# An antibody Fv against acyl carrier protein

Target, acyl carrier protein: MDNVADRVKKVVVEQLGVNEDEVTNEASFVDDLGADSLDTVELVMALEEEFDCEIPDEEAEKIATVQQAIDYVSAHIPAKDA

Starting Fv: VH: QVQLQETGGGLVQPGASMKLSCKASGFDFSYYAMYWVRQRPGQGLEWVAWISASGEGTDYNDKVKGRATITRDTSSNTAYLQMSSLTSEDTAVYYCARGHRGLRYWGQGTTVTVSS VL: DIVLTQTPLTLPVSPGQRATISCRASQSLSRLGLNALQWYQQKPGQPPKLLVYWASRLESGVPARFSGSGSGTDFTLTIHPVEPEDFATYFCQQRLTRRRTFGGGTKLEIK

Modelled complex:
Amino acid sequence: MDNVADRVKKVVVEQLGVNEDEVTNEASFVDDLGADSLDTVELVMALEEEFDCEIPDEEAEKIATVQQAIDYVSAHIPAKDA
Amino acid sequence: QVQLQETGGGLVQPGASMKLSCKASGFDFSYYAMYWVRQRPGQGLEWVAWISASGEGTDYNDKVKGRATITRDTSSNTAYLQMSSLTSEDTAVYYCARGHRGLRYWGQGTTVTVSS
Amino acid sequence: DIVLTQTPLTLPVSPGQRATISCRASQSLSRLGLNALQWYQQKPGQPPKLLVYWASRLESGVPARFSGSGSGTDFTLTIHPVEPEDFATYFCQQRLTRRRTFGGGTKLEIK
């Protein structure tokens, strides 16, 4: 089973201190979930840790929504555990 | 209030194994990565192991890789560090710490002494 | 791994004076315009206590006499004025990677 989306949402809940129900795929980190610039850097680094992936600065700047984070991680990790 | 409490330290013989526990309370354990950090007598701090919040990712200091296993049990809010083939170099105070946003919360530590 | 080198190893100061502790990283700690370095205070028999995060931001409850500065590979913790409760060991720690490496420590001693 692929659980990338669930793991991404778990990171978002922890890093931003939001309720699980607020973390929809379409949610914007800044506009919908209340992230400031420090929160977004923390979030990017937490995603790199969780998935053992690299997110270059120029790609990190493009990740503004939960779905964009899921898409990036899904495209940049090799295999997933169930 | 965030609390972490390590147990399982003590005197062990060289070549033996140990298993340390870190009991967490005051936060939702399932959302946080956990770290083990140790401090040898009179020396600095040394990262030992990391486990992701999901439990699917682990990583180890090269000095312990191959003989250390970090695990977690969300039903008991406890993280574990198991190490085998202990030597005097492993004598230290072992701390657990909660990940994310740096290592802000630490336990009080448990002392492991590996004597000849 | 990222190596952090702290200087000095021992820093004797008198209460009321300025203490300056240096941390040098083996590679840049810059990420997205911020520096991934933290400072900790540790007293005997206690776990480390976070003082400064992201190189220059004070943790809640830490007195304003502590300040962090620096960027890239060179970082400084300054204590001014030094108070009697500040005599302790201080560590820098990088968080650029999950393999959290620490500096070797600087022991602040009463002169």
């Amino acid at each position: 089973m692929d659980n990338v989306a669930d793991r991404v949402k778990k990171v978002v809940v922890e890093q931003l201190g939001v309720n699980e129900d607020e973390v929809t795929n379409e949610a914007s980190f800044v506009d919908d979930l209340g992230a400031d610039s420090l929160d977004t850097v923390e979030l990017v680094m937490a995603l790199e840790e969780e998935f053992d992936c690299e997110i270059p600065d120029e790609e990190a700047e493009k990740i503004a929504t939960v779905q964009q984070a899921i898409d990036y991680v899904s495209a940049h990790i090799p295999a997933k555990d169930a | 209030q965030v609390q972490l409490q390590e147990t399982g330290g003590g005197l062990v013989q060289p070549g033996a194994s140990m298993k340390l526990s870190c009991k967490a309370s005051g936060f939702d354990f399932s959302y946080y990565a956990m770290y083990w950090v140790r401090q040898r007598p009179g020396q600095g701090l040394e990262w030992v192991a990391w486990i992701s919040a999901s439990g699917e990712g682990t990583d180890y200091n090269d000095k312990v890789k191959g003989r250390a296993t970090i695990t977690r049990d969300t039903s008991s809010n406890t993280a574990y560090l198991q190490m085998s083939s202990l030597t005097s170099e492993d004598t230290a105070v072992y701390y657990c710490a909660r990940g994310h946003r740096g290592l802000r919360y630490w336990g009080q530590g448990t002392t492991v002494t590996v004597s000849s | 791994d990222i190596v952090l080198t702290q200087t000095p190893l021992t820093l004797p100061v008198s209460p009321g004076q300025r203490a300056t502790i240096s941390c040098r990283a083996s590679q840049s700690l810059s990420r997205l315009g911020l520096n991934a370095l933290q400072w900790y205070q540790q007293k005997p028999g206690q776990p480390p206590k976070l003082l400064v995060y992201w190189a220059s931001r004070l943790e809640s409850g830490v007195p304003a006499r502590f300040s962090g500065s620096g960027s890239g590979t060179d970082f400084t913790l300054t204590i001014h004025p030094v108070e009697p409760e500040d005599f302790a060991t201080y560590f820098c720690q990088q968080r650029l990677t999950r393999r959290r490496t620490f500096g070797g420590g600087t022991k602040l001693e009463i002169k």

The site is largely helical and acidic. Hydrophobic Leu38, Val41, Val44 and Met45 lie among Glu42, Glu48, Glu49, Glu50, Asp52 and Asp57, while an earlier helix contributes Arg7, Lys10, Glu14 and Gln15. All structures and binding effects here are computed estimates that experiments would have to confirm.

H: and L: mark the binder's heavy and light chains, each numbered sequentially; unprefixed residues are the target's. Each design is built from, and compared with, the best so far, called the parent.

## The edges of the site and CDR-H3

Problem: What happens when H:p.Glu56Leu in CDR-H2 is combined with L:p.Arg31Asn in CDR-L1?

Solution: The design comes out far behind in the prediction. In the parent, H:Glu56 forms a salt bridge with Arg7, while L:Arg31 pairs with Glu48 and Asp57 and hydrogen-bonds to the Ile55 backbone. Neither replacement is charged, which may matter, but no reliable complex emerges to inspect.

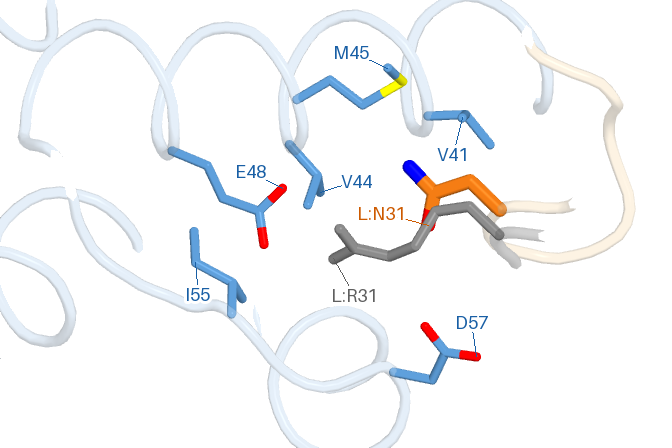
L:p.Arg31Asn near Glu48, Ile55 and Asp57; close-ups show old side chains in gray, new ones in orange and target residues in blue. Throughout, dashed lines are the polar contacts of just the one model drawn; only those that persist from model to model count as bonds in the text.

Problem: How do H:p.His100Tyr and H:p.Arg101Leu in CDR-H3 fare alongside L:p.Arg99Pro in CDR-L3?

Solution: They are computed to be unfavorable. H:Tyr100 trades the histidine's contact with Gln15 for Ala46, Glu49 and Glu50. H:Leu101 rests against Gln15 and Glu42 without the arginine's salt bridge to Asp39. L:99 has no lasting contact either way. L:Arg95 also loses its pairing with Glu42, so weaker charge matching may contribute.

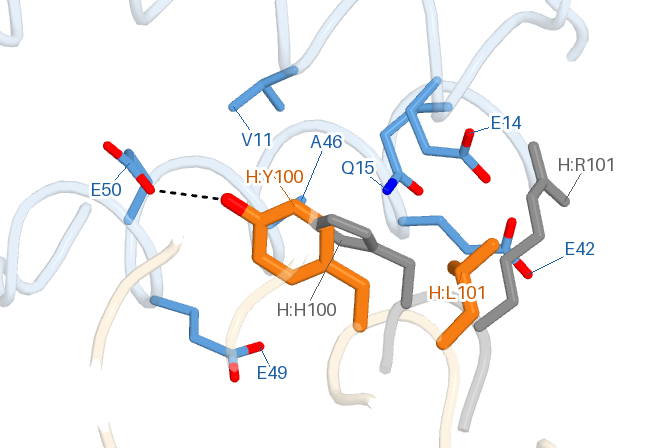
H:p.His100Tyr and H:p.Arg101Leu with Gln15, Glu42, Glu49 and Glu50.

Problem: What follows from H:p.Tyr31Ser in CDR-H1 together with H:p.Glu56Gly?

Solution: The prediction is about level with the parent. H:Tyr31 lies against Lys10 and Val13 and hydrogen-bonds to Glu20, whereas serine touches Glu14 instead. Glycine gives up the Arg7 salt bridge. Neither original side chain appears essential.

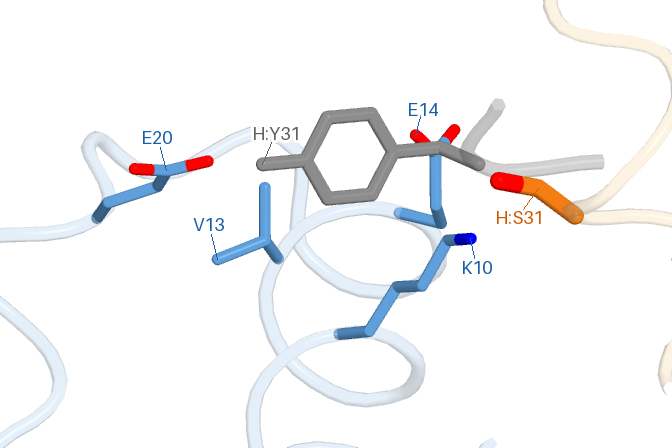
H:p.Tyr31Ser with Lys10, Val13, Glu14 and Glu20.

Problem: What is the effect of H:p.Glu56Pro with the CDR-L3 mutations L:p.Arg95Lys and L:p.Leu96Ile?

Solution: The combination is computed to be roughly neutral. Lysine preserves the salt bridge to Glu42, and isoleucine, like leucine, only grazes Met45. H:Pro56 makes no lasting contact, again suggesting that the Arg7 pairing is dispensable.

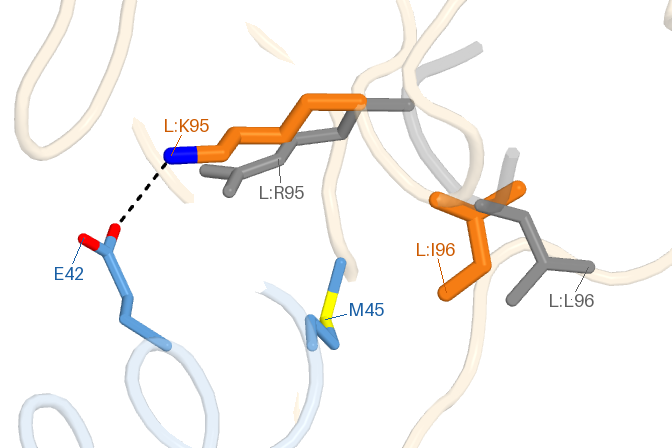
L:p.Arg95Lys and L:p.Leu96Ile beside Glu42 and Met45.

## CDR-L1 and CDR-H1

Problem: How does a design with H:p.Tyr35Arg and L:p.Leu32Asp compare?

Solution: It comes out behind in the prediction. H:Arg35 gains a salt bridge to Glu49, which the tyrosine hardly reaches. However, L:Leu32 covers Val41, Val44, Asp57 and Ala60, whereas aspartate retains the packing on Val41 and brings a negative charge close to Asp57. Repulsion and lost hydrophobic contact plausibly outweigh the gain.

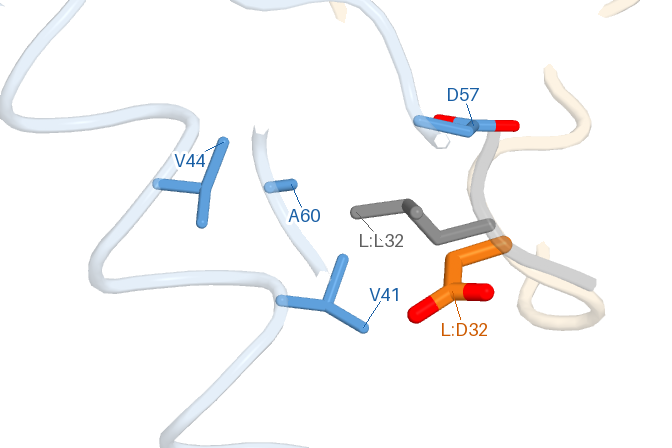
L:p.Leu32Asp among Val41, Val44, Asp57 and Ala60.

Problem: What comes of pairing H:p.Tyr32Thr with L:p.Arg31Trp?

Solution: The design stays about even with the parent in the prediction. H:Thr32 hydrogen-bonds to Glu14 where tyrosine packed against it. L:Trp31 loses the arginine's salt bridges but keeps the Ile55 backbone bond and spreads across Val41, Val44, Met45 and Glu48. Broader packing may compensate for the missing charge.

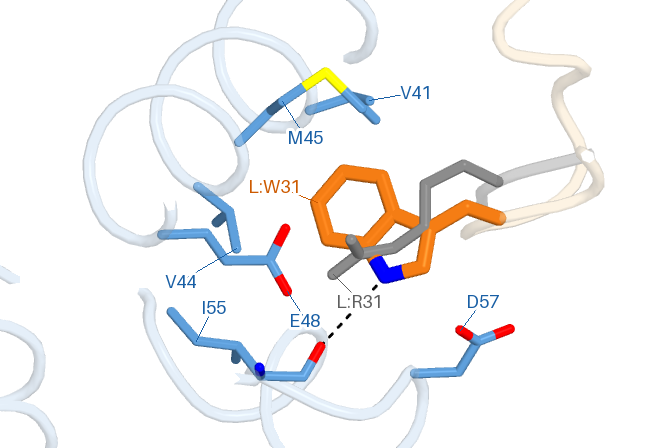
L:p.Arg31Trp with Val41, Val44, Met45, Glu48 and Ile55.

Problem: How does L:p.Arg31Asn fare when its partner is H:p.His100Thr?

Solution: The pair is computed to be strongly unfavorable. No dependable pose shows what replaces the H:His100 contact with Gln15 or the L:Arg31 network. The recurrence casts suspicion on asparagine, which is probably too short to reach as arginine and tryptophan do.

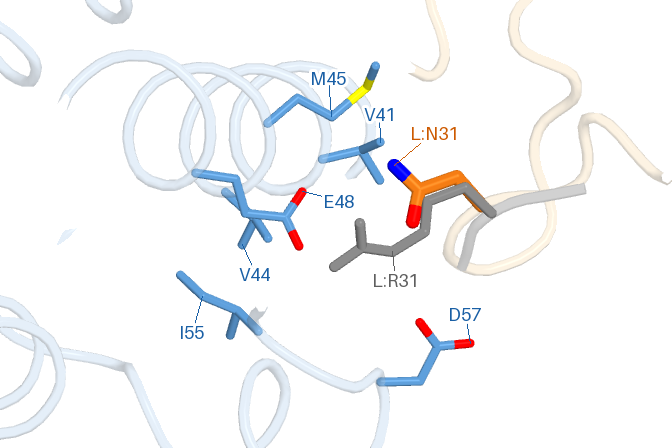
L:p.Arg31Asn near Met45, Glu48, Ile55 and Asp57.

Problem: What do H:p.Tyr31Leu and L:p.Leu32Val do together?

Solution: The prediction puts them behind the parent. H:Leu31 still touches Lys10 and Val13 but cannot hydrogen-bond to Glu20. The shorter L:Val32 keeps Val41 and Asp57 while losing Val44 and Ala60. Since H:Ser31 was tolerated without the Glu20 bond, reduced light-chain packing is a plausible cause.

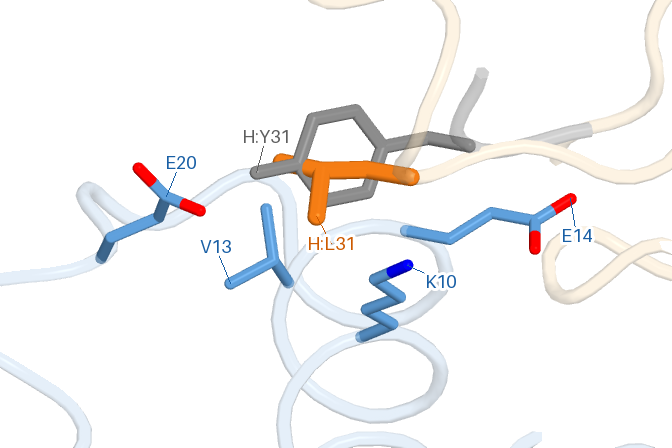
H:p.Tyr31Leu with Lys10, Val13 and Glu20.

## The heavy chain around Glu50

Problem: What is the result of H:p.Tyr31Asn plus H:p.Gly57Ser in CDR-H2?

Solution: This design comes out ahead in the prediction and becomes the parent. H:Asn31 gives up Glu20 but hydrogen-bonds to Lys10 and still touches Val13. H:Ser57 bonds to Arg7 and the Glu50 backbone, where glycine had no steady contact. Small polar groups seem to suit this charged surface, though either mutation could drive the gain.

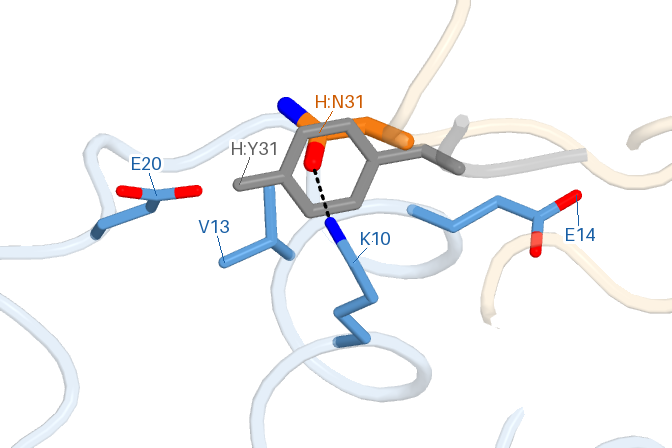
H:p.Tyr31Asn with Lys10, Val13 and Glu14.

Problem: How does this parent respond to H:p.Ser52Arg in CDR-H2 and H:p.Arg101Ile?

Solution: The change is computed to be unfavorable. Replacing serine's hydrogen bond, H:Arg52 forms a salt bridge and a backbone contact with Glu50, but sits near the like-charged Arg7. H:Ile101 touches Glu42 and Met45 instead of pairing with Asp36 and Asp39. H:Ser54 also loses its Glu50 bond, so arginine may disturb the loop's fit.

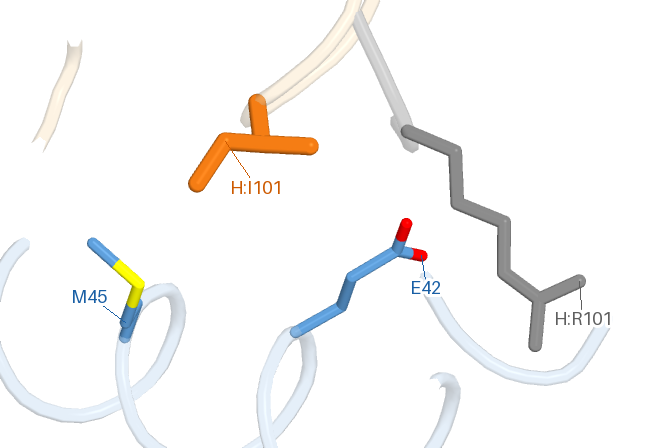
H:p.Arg101Ile beside Glu42 and Met45, with the old binder laid onto the new pose.

Problem: Where do H:p.Ser57Asn, L:p.Arg31Leu and L:p.Arg95Lys leave the design?

Solution: It falls far behind in the prediction, with no trustworthy pose. The mutations touch the H:Ser57 hydrogen bonds, the L:Arg31 network and the L:Arg95 salt bridges to Glu42 and Glu49. Lysine was tolerated earlier, making the other mutations likelier suspects.

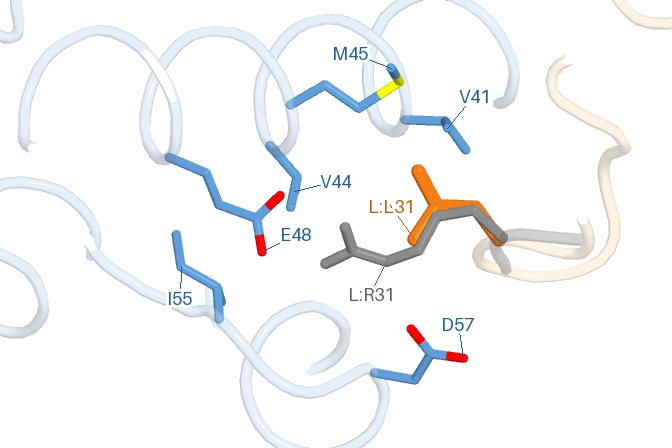
L:p.Arg31Leu near Glu48, Ile55 and Asp57.

Problem: What happens with H:p.Ser52Asn, H:p.Glu56Gly and H:p.Arg101Glu?

Solution: The set is computed to be favorable, and all three carry into a new parent. H:Asn52 bonds to the Glu50 backbone, and H:Gly56 drops the Arg7 contact. H:Glu101 abandons the Asp36 and Asp39 salt bridges and only brushes Glu42. Meanwhile, H:Tyr32 gains a hydrogen bond to Glu14, and H:Tyr35 one to Glu49. The heavy chain may be settling into a better position, though no single mutation can be credited.

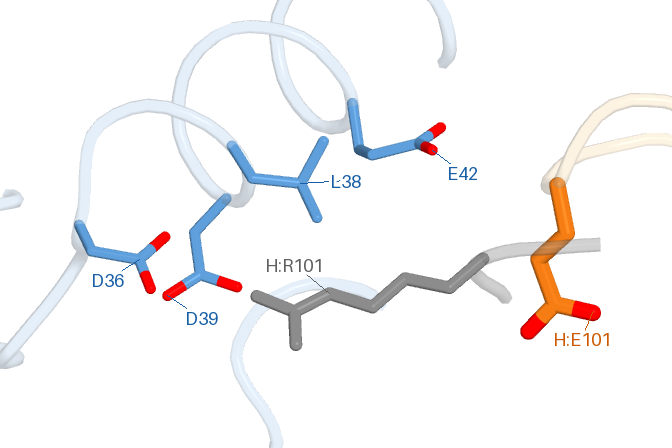
H:p.Arg101Glu with Asp36, Leu38, Asp39 and Glu42.

Problem: What do H:p.Ser57Arg, H:p.His100Asn and H:p.Glu101Asp achieve?

Solution: The prediction shows little change, so the parent stays. H:Ser57 now hydrogen-bonds to Asp52; arginine there pairs with Asp52 and Asp81 but approaches Lys80. H:Asn100 keeps the backbone bond to Glu49 while losing histidine's packing on Ala46 and Glu49. H:Asp101 remains peripheral. Gains and losses may cancel.

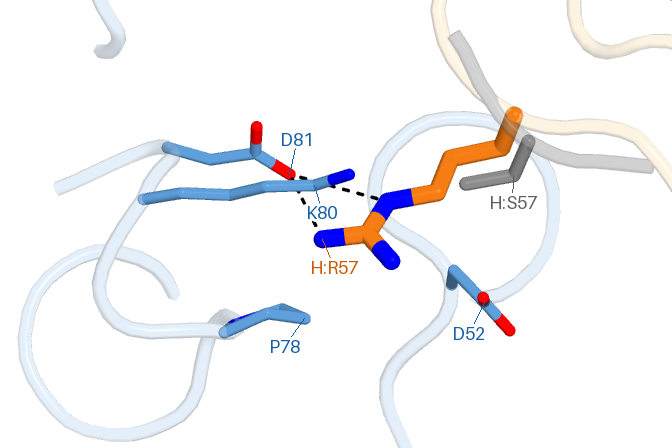
H:p.Ser57Arg with Asp52, Lys80 and Asp81.

## The light-chain patch and CDR-H2

Problem: How does L:p.Arg31Leu fare with the framework mutation L:p.Tyr53Phe?

Solution: The design comes out behind in the prediction. L:Leu31 packs against Val41 and Met45 but forfeits the Glu48 and Asp57 salt bridges and the Ile55 backbone bond. Either ring at L:53 scarcely touches Leu38, so the lost polar contacts are the likelier cause.

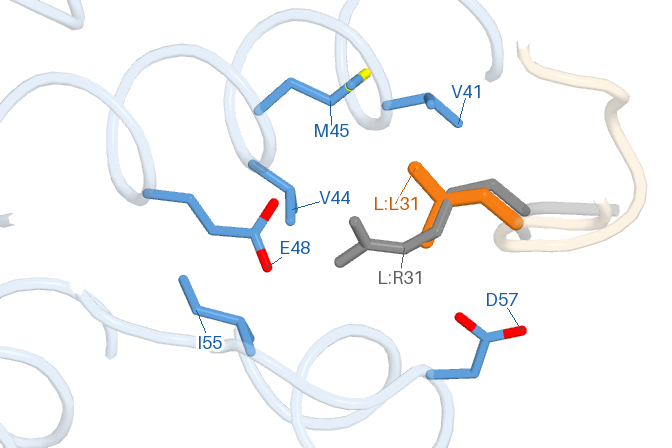
L:p.Arg31Leu with Val41, Met45, Glu48, Ile55 and Asp57.

Problem: What if H:p.Asn52Ser and H:p.Ser57Gly restore the starting residues?

Solution: The reversion is computed to be highly unfavorable. The bonds from H:52 to the Glu50 backbone and from H:57 to Asp52 disappear. H:Ala53 also loses Glu50, and H:Trp50 loses Glu49. In this parent, the asparagine and serine together appear to hold CDR-H2 in place.

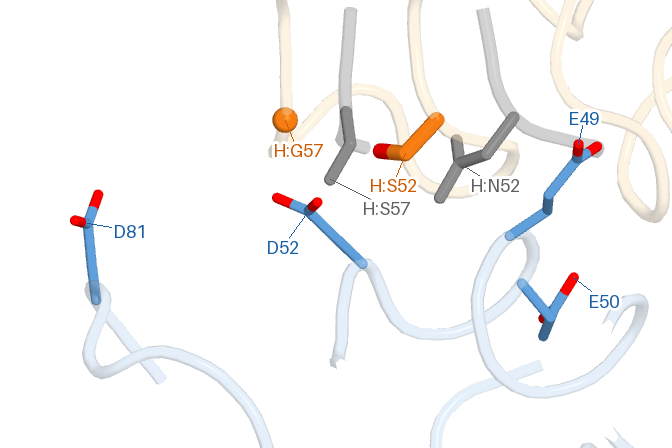
H:p.Asn52Ser and H:p.Ser57Gly near Glu49, Glu50 and Asp52.

Problem: What is the effect of L:p.Leu32Tyr and L:p.Leu34Phe in CDR-L1?

Solution: In the prediction, the pair is unfavorable. L:Tyr32 keeps Val41, Asp57 and Ala60 but loses Val44, while L:Phe34 adds Ser37 to leucine's contacts with Leu38 and Val41. Across the interface, H:Ser54 loses its bonds to Glu50, suggesting that the bulkier rings shift the binder.

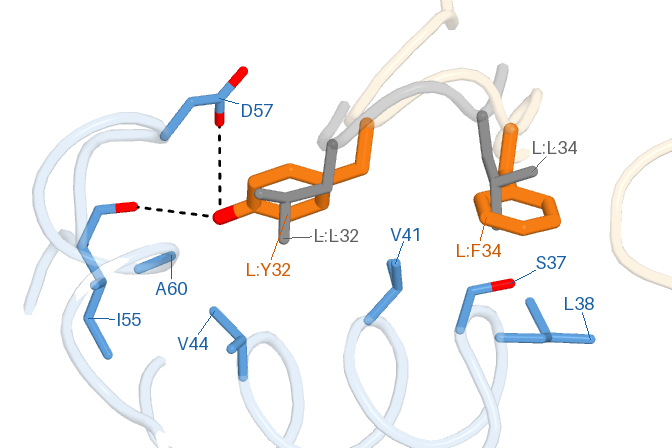
L:p.Leu32Tyr and L:p.Leu34Phe with Ser37, Leu38, Val41, Val44 and Asp57.

Problem: How do H:p.Ala53Gly and H:p.Thr58Gln in CDR-H2 compare with the parent?

Solution: They come out ahead in the prediction, and both are kept. H:Gly53 retains the backbone bond to Glu50, and neither residue at H:58 makes steady contact. H:Trp50 moves from Glu49 to Asp52, and H:His100 gains a bond to Gln15. These contacts do not clearly explain the gain; altered loop geometry is one possibility.

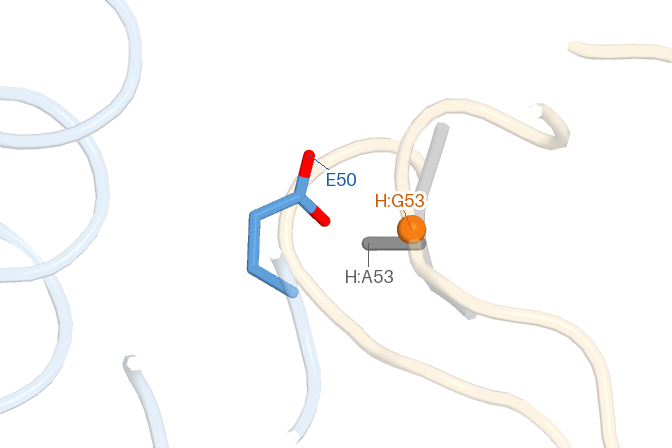
H:p.Ala53Gly beside Glu50.

Problem: What results from H:p.Ser57Arg, L:p.Leu34Ile and L:p.Arg95Glu?

Solution: The prediction places this design far behind, without a credible pose. In the parent, H:Ser57 touches Asp52, L:Leu34 touches Val41, and L:Arg95 pairs with Glu42. H:Arg57 was tolerated before, so the charge reversal facing Glu42 is a reasonable, unproven suspect.

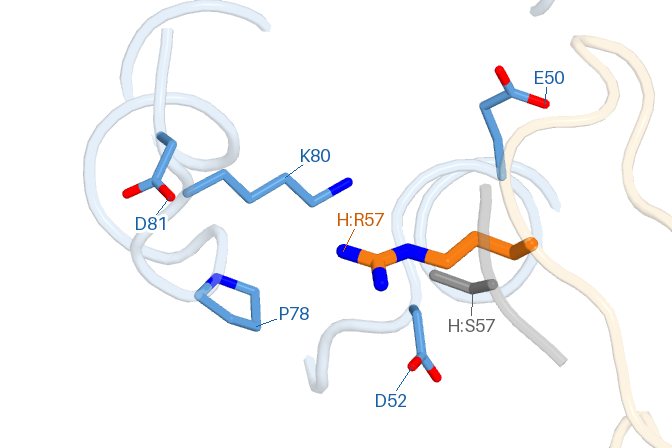
H:p.Ser57Arg near Glu50, Asp52, Lys80 and Asp81.

## What the target asks of a binder

The best design carries H:p.Tyr31Asn, H:p.Ser52Asn, H:p.Ala53Gly, H:p.Glu56Gly, H:p.Gly57Ser, H:p.Thr58Gln and H:p.Arg101Glu, with an unchanged light chain. It comes out far ahead of the start in the prediction, and its interface is modelled with confidence.

Best design: VH: QVQLQETGGGLVQPGASMKLSCKASGFDFSNYAMYWVRQRPGQGLEWVAWINGSGGSQDYNDKVKGRATITRDTSSNTAYLQMSSLTSEDTAVYYCARGHEGLRYWGQGTTVTVSS VL: DIVLTQTPLTLPVSPGQRATISCRASQSLSRLGLNALQWYQQKPGQPPKLLVYWASRLESGVPARFSGSGSGTDFTLTIHPVEPEDFATYFCQQRLTRRRTFGGGTKLEIK

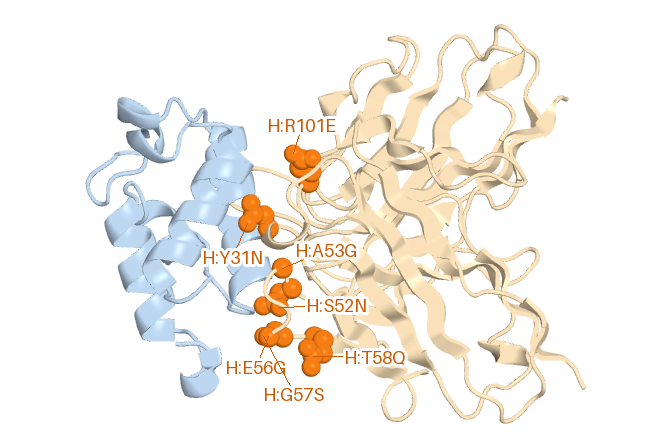
The whole final complex, with the target pale blue, the binder pale orange and side chains that differ from the start as orange spheres.

On the light chain, the predictions favor positive charges facing the target's acids: L:Arg31 with Glu48 and Asp57, L:Arg95 with Glu42, L:Arg98 with Asp52 and Glu54, and L:Arg100 with Glu49. Tryptophan at L:31, which preserves the Ile55 backbone bond, and lysine at L:95 each appear in a neutral design. The hydrophobic patch around Val41 is covered by L:Leu32, L:Leu34 and L:Trp54. That tryptophan, L:Arg98 and L:Arg100 are never varied, so their importance is inferred from contacts alone.

On the heavy chain, the predictions favor compact polar residues: H:Asn31 toward Lys10 and Glu14, and H:Asn52, H:Gly53, H:Ser54 and H:Ser57 along Glu50 and Asp52. H:Tyr32, H:Tyr35 and H:His100 add hydrogen bonds to Glu14, Glu49 and Gln15. The starting salt bridges from H:56 and H:101 appear dispensable.

Because every mutation is tested with others, the cautions are provisional. The predictions argue against asparagine or leucine at L:31, a charged, smaller or aromatic replacement for L:Leu32, an acid at L:95, arginine at H:52 near Arg7, and removing H:Asn52 and H:Ser57 together.